# A minibinder for a DUF5615 domain-containing protein

The starting design is a 73-residue helical minibinder that rests its first and third helices against a DUF5615 domain-containing protein from Acidimicrobiia. All structures and binding outcomes here are computed; none comes from an experiment.

Target sequence: MRWLLDEMLPPATAAELRNLGHDATTVVETGLGGSDDAAVYEAAREHGRVIVTEDFADYAALAAHSQAADEQPATIVFVRKQCHPRGSALGPALARQLHTWAVDNAVPYPGVHWP

Starting binder: SLFMAILNLVLARIDSPEHERKLKRIAAKYMRKHARLKKKKGKLTDDDEDDIHEEMWHQMSAVLKDYRAKAAQ

Modelled complex:
Amino acid sequence: MRWLLDEMLPPATAAELRNLGHDATTVVETGLGGSDDAAVYEAAREHGRVIVTEDFADYAALAAHSQAADEQPATIVFVRKQCHPRGSALGPALARQLHTWAVDNAVPYPGVHWP
Amino acid sequence: SLFMAILNLVLARIDSPEHERKLKRIAAKYMRKHARLKKKKGKLTDDDEDDIHEEMWHQMSAVLKDYRAKAAQ
Repeated sequence: MRWLLDEMLPPATAAELRNLGHDATTVVETGLGGSDDAAVYEAAREHGRVIVTEDFADYAALAAHSQAADEQPATIVFVRKQCHPRGSALGPALARQLHTWAVDNAVPYPGVHWP
Repeated sequence: SLFMAILNLVLARIDSPEHERKLKRIAAKYMRKHARLKKKKGKLTDDDEDDIHEEMWHQMSAVLKDYRAKAAQ
């Protein structure tokens, strides 16, 4: 699966997803570090990447706006760091959650998901 | 509101008055639950907000799963 990880997520998550065979990148690696959510959302929609974020409210609103404009929304997966180990184990644990979800959702519908 | 944003996204993916009605009732249920909890506690934490939205999503996901199963017949 092709992923775009929000800059608040551990870089190790993208690295581990790549080890698991995914095309994963981060907002920072795409040169969008510090960009607003609309710019990140639009880049993901244009390049067919699934966004991973903790800021579900803002991204869900952007997806709903795309739908209202008769455009296909980006696919968004919401994650919660509190559901995972702290410290250096967080990145790999999150990657395993996303990998398991992707196996079960190989062609996810556009819009919002909660793994 | 995030409740309405999620509802609108999900309604666009289905063509079934039965499932539409169920999804609308779920959104209305959790909007009322949110308002009652906010009134009781004064201010909700980010965790409180996330818990309510996650619970609503699980309820809506069951309706979507049923819709997809019937559409595949």

The binder's N-terminus and helix 1 reach from target Phe56 past Gln67 to Tyr109. Helix 3 lies against target Trp114 and forms salt bridges with Arg80. Each mutant is made from, and compared with, the baseline, meaning the best design so far.

## p.Arg13Gln/p.Asp50Phe

Binder Arg13, in helix 1, contacts target Tyr109 and Pro110, while Asp50, in helix 3, grazes target Arg80. Predicted affinity increases greatly, and this mutant becomes the baseline. Gln13 keeps the Tyr109 contact, Phe50 nestles among target Phe56, Phe78, Arg80 and Trp114, and binder Asp47 gains a salt bridge to Arg80. Filling this aromatic pocket probably matters, though neither swap is tested alone.

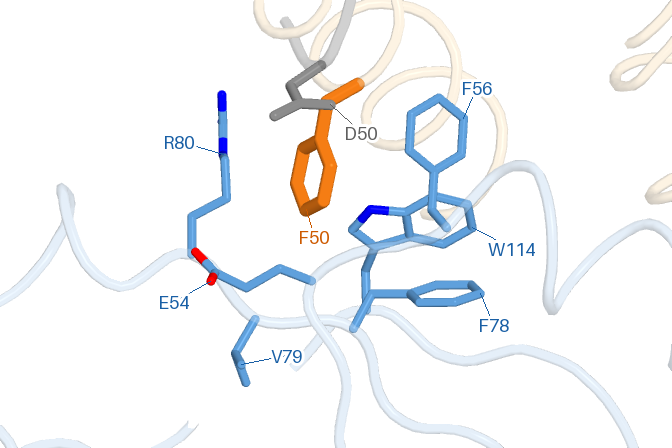
The p.Asp50Phe swap near target Phe56, Phe78, Arg80 and Trp114, with the old side chain gray, the new one orange and target residues blue. Dashes in these pictures mark polar contacts in a single prediction; the text counts only contacts that most of the models share.

## p.Trp57Tyr

In helix 3, binder Trp57 lies against target Val112, His113 and Trp114. The swap is computed to be favorable and is carried forward. Tyr57 gives up Val112 but hydrogen-bonds to His113, suggesting that a ring with a hydroxyl suits this partly polar spot.

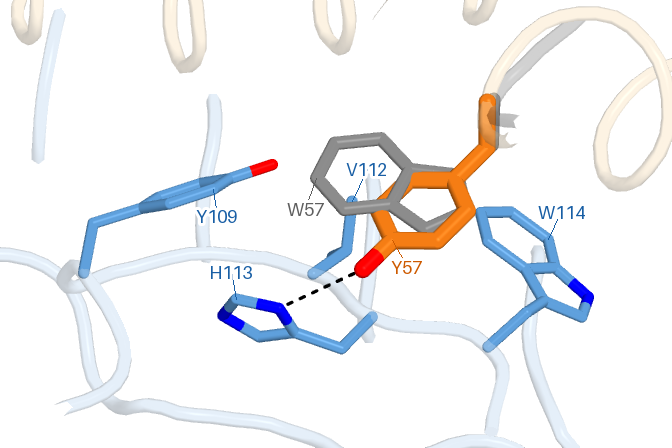
The p.Trp57Tyr swap beside target Val112, His113 and Trp114.

## p.His53Gln/p.His58Tyr

Both helix 3 histidines touch target Trp114, and His53 also meets target Phe56. Together the swaps are expected to hurt badly, so both are dropped. Gln53 keeps its partners, and Tyr58 adds packing and a backbone hydrogen bond at target Pro115. These contacts do not explain the loss.

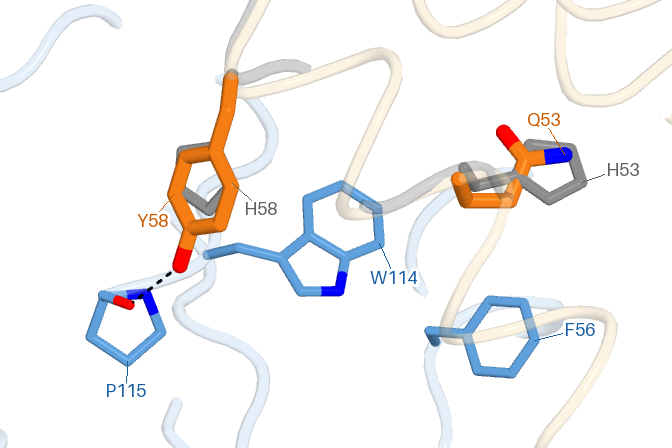
The p.His53Gln/p.His58Tyr swaps with target Phe56, Trp114 and Pro115.

## p.Leu9Ser

Binder Leu9, in helix 1, contacts target Gln67, Pro73, Gly111 and Val112. Predicted affinity hardly moves, and the baseline stands. Ser9 hydrogen-bonds to Gln67 and touches target Tyr109, perhaps offsetting the lost packing.

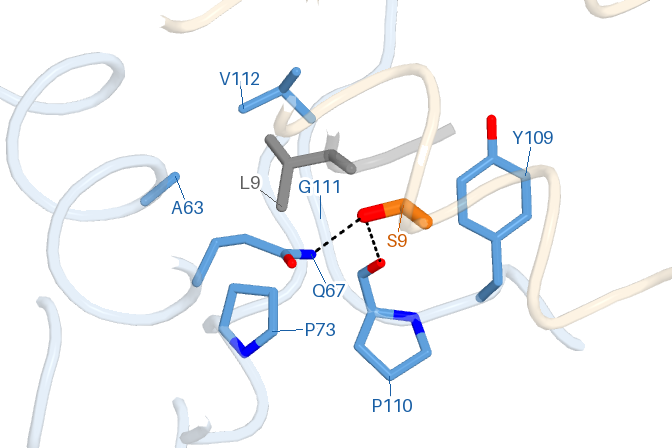
The p.Leu9Ser swap near target Gln67, Pro73 and Tyr109.

## p.Glu54Val

Binder Glu54, in helix 3, forms a salt bridge with target Arg80 and leans on Trp114. Predicted affinity decreases sharply, so glutamate stays. Val54 retains only the Trp114 contact. Losing the charge pair is a likely cause, and valine is also a poorer helix former.

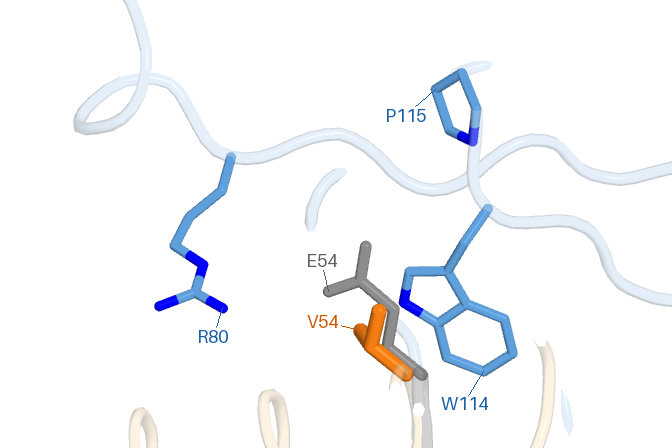
The p.Glu54Val swap beside target Arg80 and Trp114.

## p.Val10Gln/p.His53Val

Binder Val10, in helix 1, brushes target Tyr109, while His53 sits against target Phe56 and Trp114. The pair is computed to be roughly neutral and is not kept. Gln10 hydrogen-bonds to Tyr109, and Val53 preserves the histidine's contacts. The individual effects could be small or could cancel.

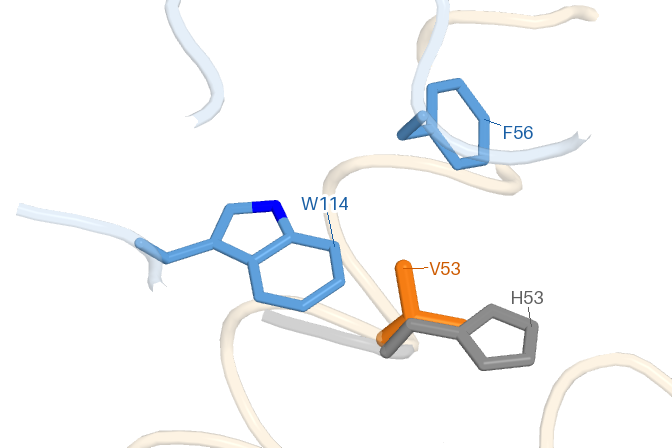
The p.His53Val swap against target Phe56 and Trp114.

## p.Leu9Ala

This swap shortens binder Leu9, which reaches target Gln67, Pro73, Gly111 and Val112. It is expected neither to help nor to hurt, and leucine remains. Ala9 touches only target Tyr109, so the leucine's packing seems dispensable.

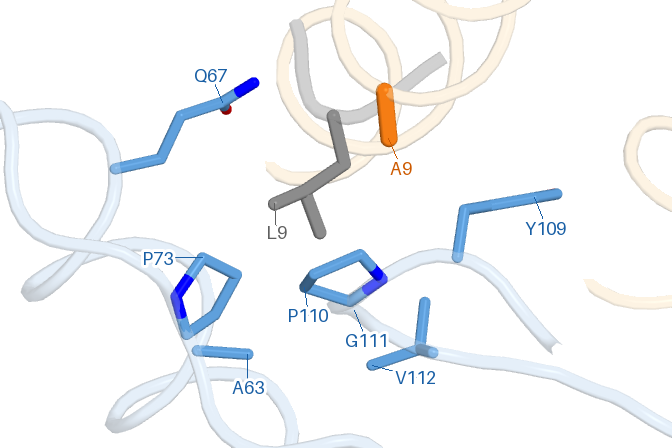
The p.Leu9Ala swap near target Gln67, Pro73 and Tyr109.

## p.Leu2Phe

Binder Leu2, in the N-terminal loop, covers target Phe56, Ala57, Ala60 and Ala61. Predicted affinity increases, and Phe2 joins the baseline. The ring covers the same residues, while binder Ala5 and Ile6 pick up target Ala64 and Val112, respectively. Helix 1 may settle better, but the cause is uncertain.

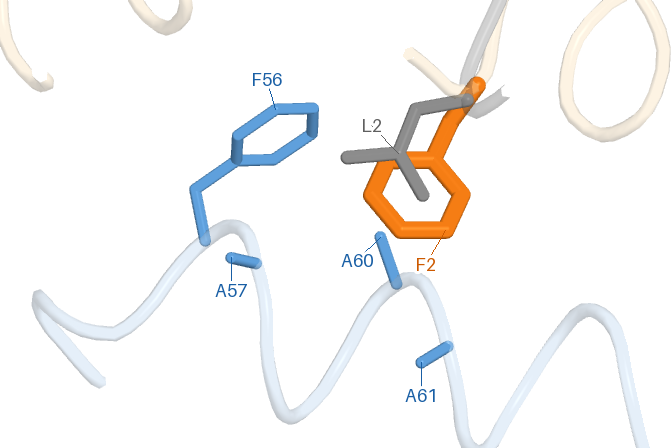
The p.Leu2Phe swap over target Phe56, Ala57, Ala60 and Ala61.

## p.Phe50Trp

Binder Phe50 occupies the pocket formed by target Phe56, Phe78, Arg80 and Trp114. Tryptophan leaves predicted affinity about level and is not adopted. It also reaches target Glu54 and Val79, so the pocket apparently accepts a larger ring without rewarding it.

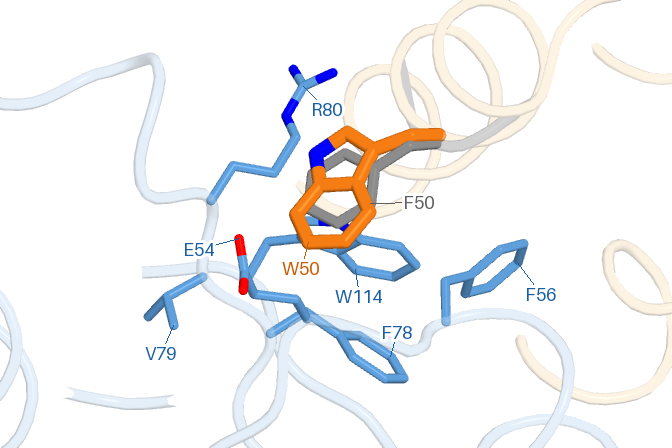
The p.Phe50Trp swap among target Glu54, Phe56, Phe78, Val79, Arg80 and Trp114.

## p.Leu9Ala with Phe2 present

Binder Leu9 now contacts target Gln67 and Gly111. Alanine is again computed to be neutral, leaving the baseline as it is. Ala9 and its neighbor Val10 both settle against target Tyr109, which may compensate.

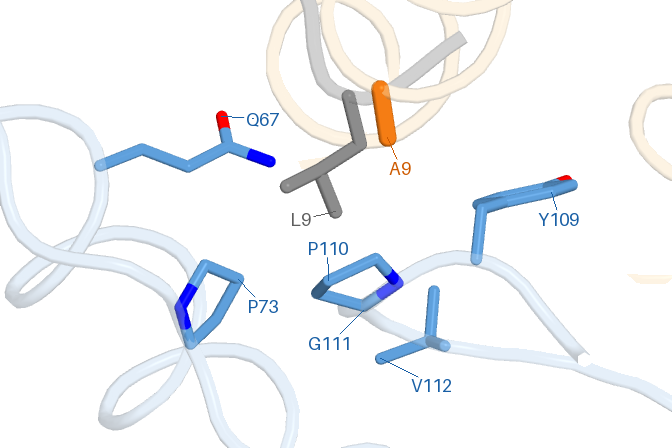
The p.Leu9Ala swap beside target Gln67, Tyr109 and Gly111.

## p.Leu9Gly

Glycine removes the binder side chain that meets target Gln67 and Gly111. Predicted affinity is essentially unchanged, and Leu9 stays. Gly9 only skims target Gln67 and Tyr109, implying that this position contributes little.

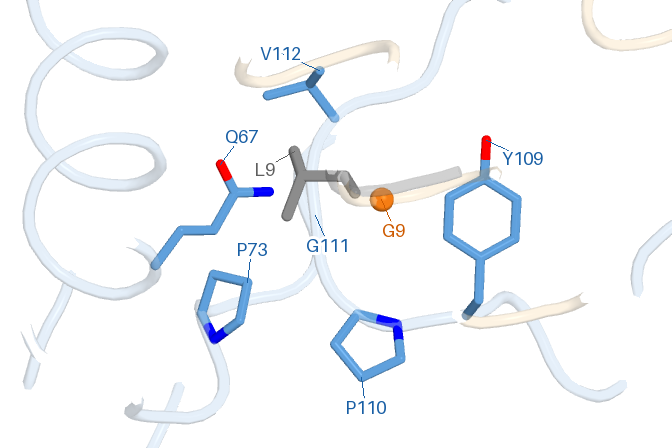
The p.Leu9Gly swap near target Gln67, Tyr109 and Gly111.

## p.Phe50Glu

An acid replaces the binder ring lying among target Phe56, Phe78, Arg80 and Trp114. The swap is computed to be strongly unfavorable and is discarded. The mutant cannot be placed reliably on the target, so its contacts are unknown. Burying a charge among aromatic rings is probably costly, even near Arg80.

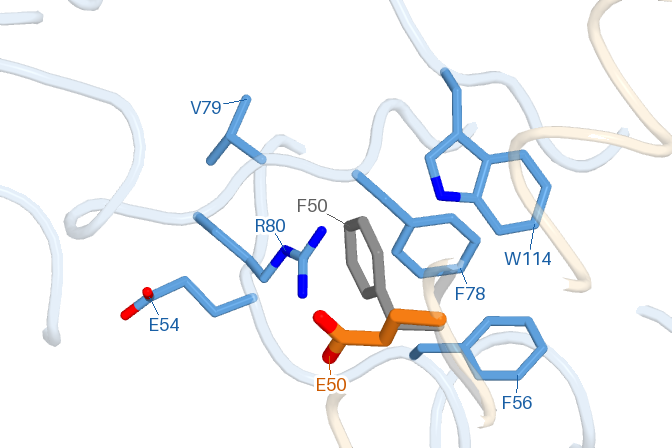
The p.Phe50Glu mutant overlaid on the baseline pose, with target Phe56, Phe78, Arg80 and Trp114.

## p.Leu9Pro

Proline replaces binder Leu9, next to target Gln67 and Gly111. No real change in affinity is expected, and the baseline holds. Pro9 rests on target Tyr109. Proline often disrupts helices, but may be tolerated this near the start of one.

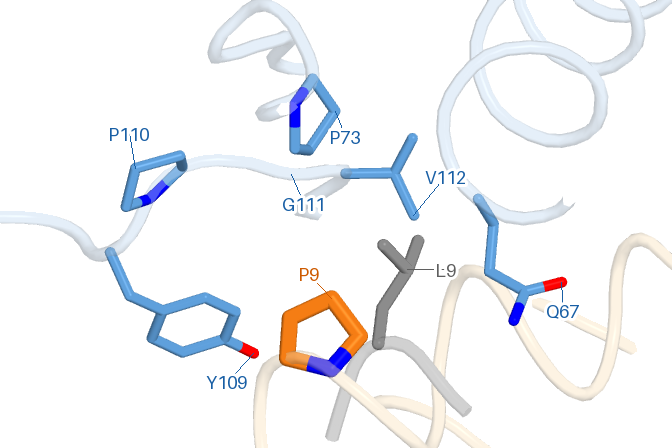
The p.Leu9Pro swap beside target Gln67, Tyr109 and Gly111.

## p.Phe50Met

A flexible hydrophobic chain replaces binder Phe50 against target Phe56, Phe78, Arg80 and Trp114. Predicted affinity decreases, so phenylalanine is retained. Met50 misses Phe78, and binder Asp47 loses its salt bridge to Arg80. A flat ring seems to fill the pocket better.

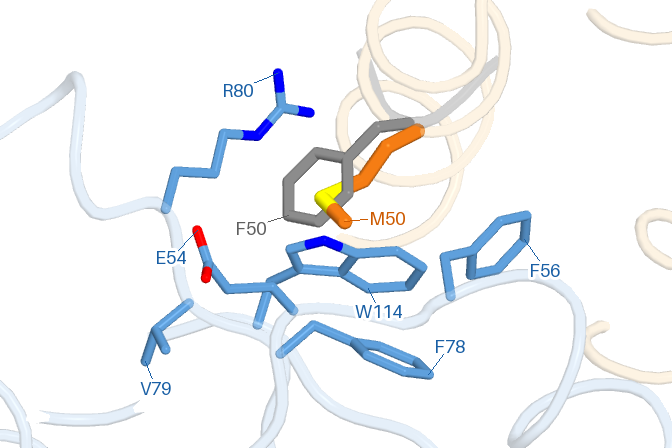
The p.Phe50Met swap among target Phe56, Phe78, Arg80 and Trp114.

## p.Phe2Asn

Binder Phe2 spans target Phe56, Ala57, Ala60 and Ala61. Asparagine is computed to make little difference and is not kept. Asn2 holds only Phe56, which binder Ile6 now also touches. Hydrophobic coverage alone therefore seems not to explain phenylalanine's advantage over leucine.

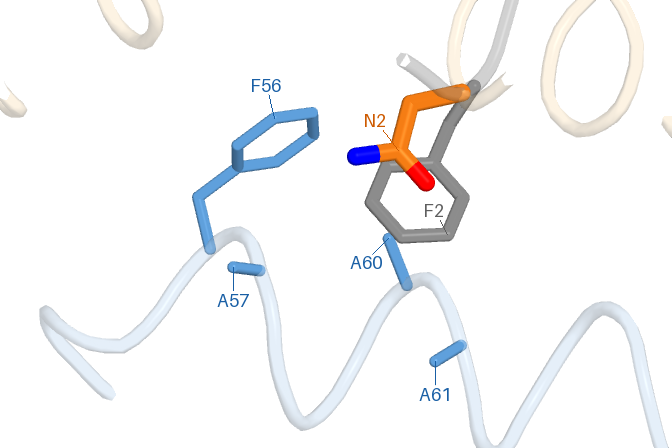
The p.Phe2Asn swap over target Phe56, Ala57, Ala60 and Ala61.

## p.Asp51Trp

Binder Asp51, in helix 3, makes a salt bridge with target Arg80. The swap is expected to hurt and is left out. Trp51 finds no stable partner, so a charge pair is apparently lost for nothing in return.

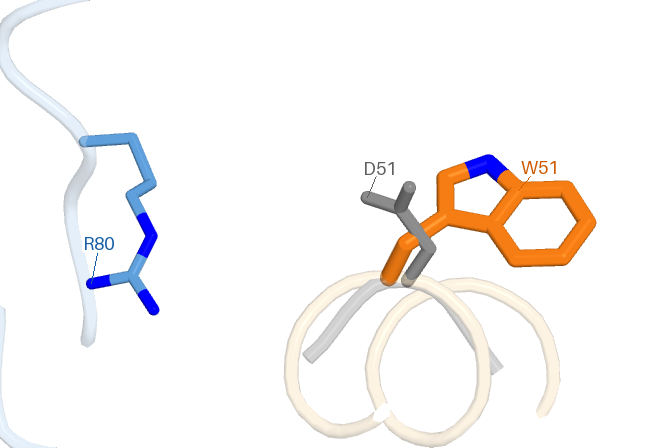
The p.Asp51Trp swap beside target Arg80.

## p.Leu9Ile

Binder Leu9, touching target Gln67 and Gly111, becomes its beta-branched isomer. Predicted affinity stays about the same, and leucine is kept. Ile9 adds target Pro73 and Tyr109, but extra packing here seems to count for little.

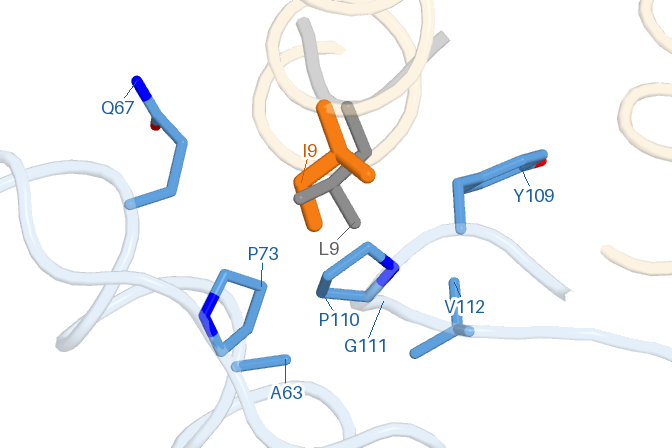
The p.Leu9Ile swap near target Gln67, Pro73, Tyr109 and Gly111.

## p.Phe2Arg

A charged side chain replaces binder Phe2 over target Phe56, Ala57, Ala60 and Ala61. The computed effect is negligible, and Phe2 remains. Arg2 keeps Phe56 and Ala57, and binder Ile6 again picks up Phe56, possibly making up the difference.

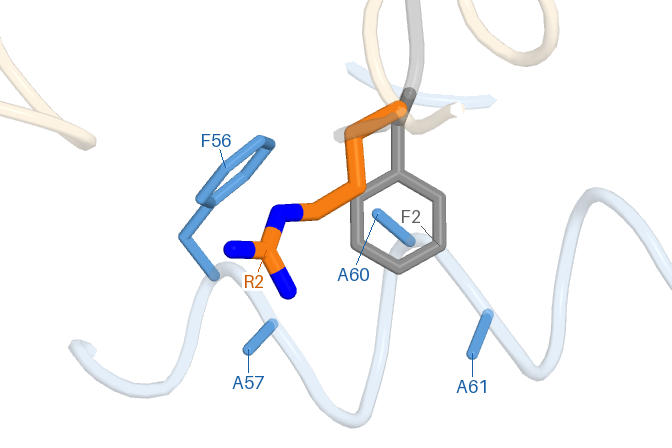
The p.Phe2Arg swap over target Phe56, Ala57, Ala60 and Ala61.

## p.Phe50Met/p.Tyr57Phe

Binder Phe50 fills the aromatic pocket, while Tyr57 hydrogen-bonds to target His113 and touches Trp114. Predicted affinity decreases steeply, and neither swap is kept. The binder shifts: Met50 contacts only target Phe56 and Arg80, and Phe57 leaves His113 to lie against target Phe56, Phe78 and Trp114. Methionine alone is already unfavorable, and losing the hydroxyl probably adds to the cost.

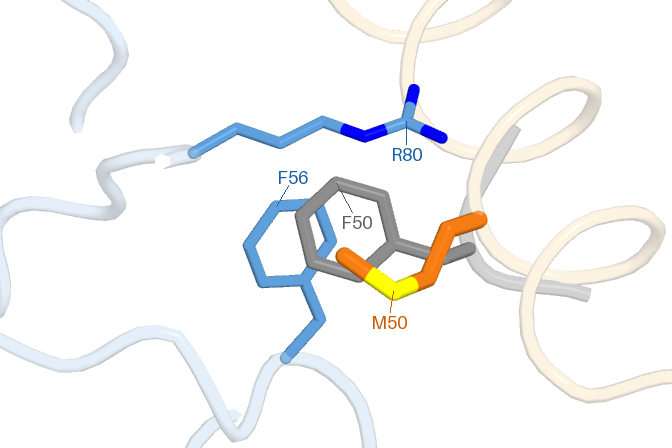
The p.Phe50Met swap near target Phe56 and Arg80, with the baseline binder overlaid on the mutant's pose.

## The combined design: p.Leu2Phe/p.Arg13Gln/p.Asp50Phe/p.Trp57Tyr

The best design overall has far higher predicted affinity than the start, and its interface is modelled with confidence.

Final binder: SFFMAILNLVLAQIDSPEHERKLKRIAAKYMRKHARLKKKKGKLTDDDEFDIHEEMYHQMSAVLKDYRAKAAQ

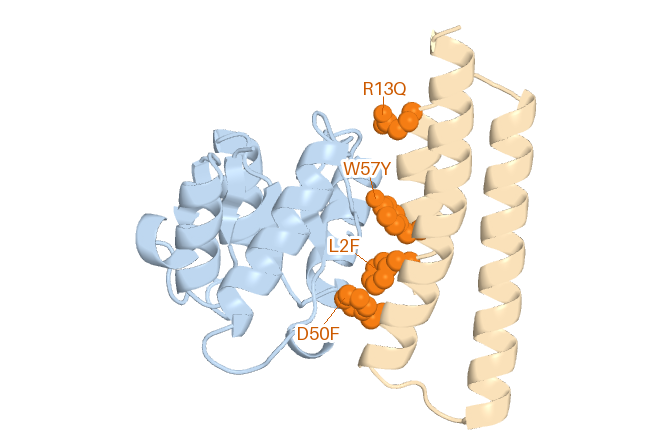
The whole final complex, with the target pale blue, the binder pale orange and side chains that differ from the start as orange spheres.

## What this target wants from a binder

The predictions favor an interface carried by helix 3. Binder position 50 is best filled by an aromatic ring, Phe or Trp, set among target Phe56, Phe78, Arg80 and Trp114. At binder position 57 they favor tyrosine, which hydrogen-bonds to target His113. They also favor keeping the binder's acids near target Arg80, particularly Asp51 and Glu54; Asp47 pairs with it too but is untested.

The N-terminal region is more forgiving. Binder position 2 prefers Phe to Leu, yet Asn and Arg do about as well as Phe. Position 9 tolerates every residue tried, so added contacts need not mean higher predicted affinity.

The predictions argue against glutamate or methionine at binder position 50, hydrophobic replacements for binder Asp51 or Glu54, and the combinations p.His53Gln/p.His58Tyr and p.Phe50Met/p.Tyr57Phe.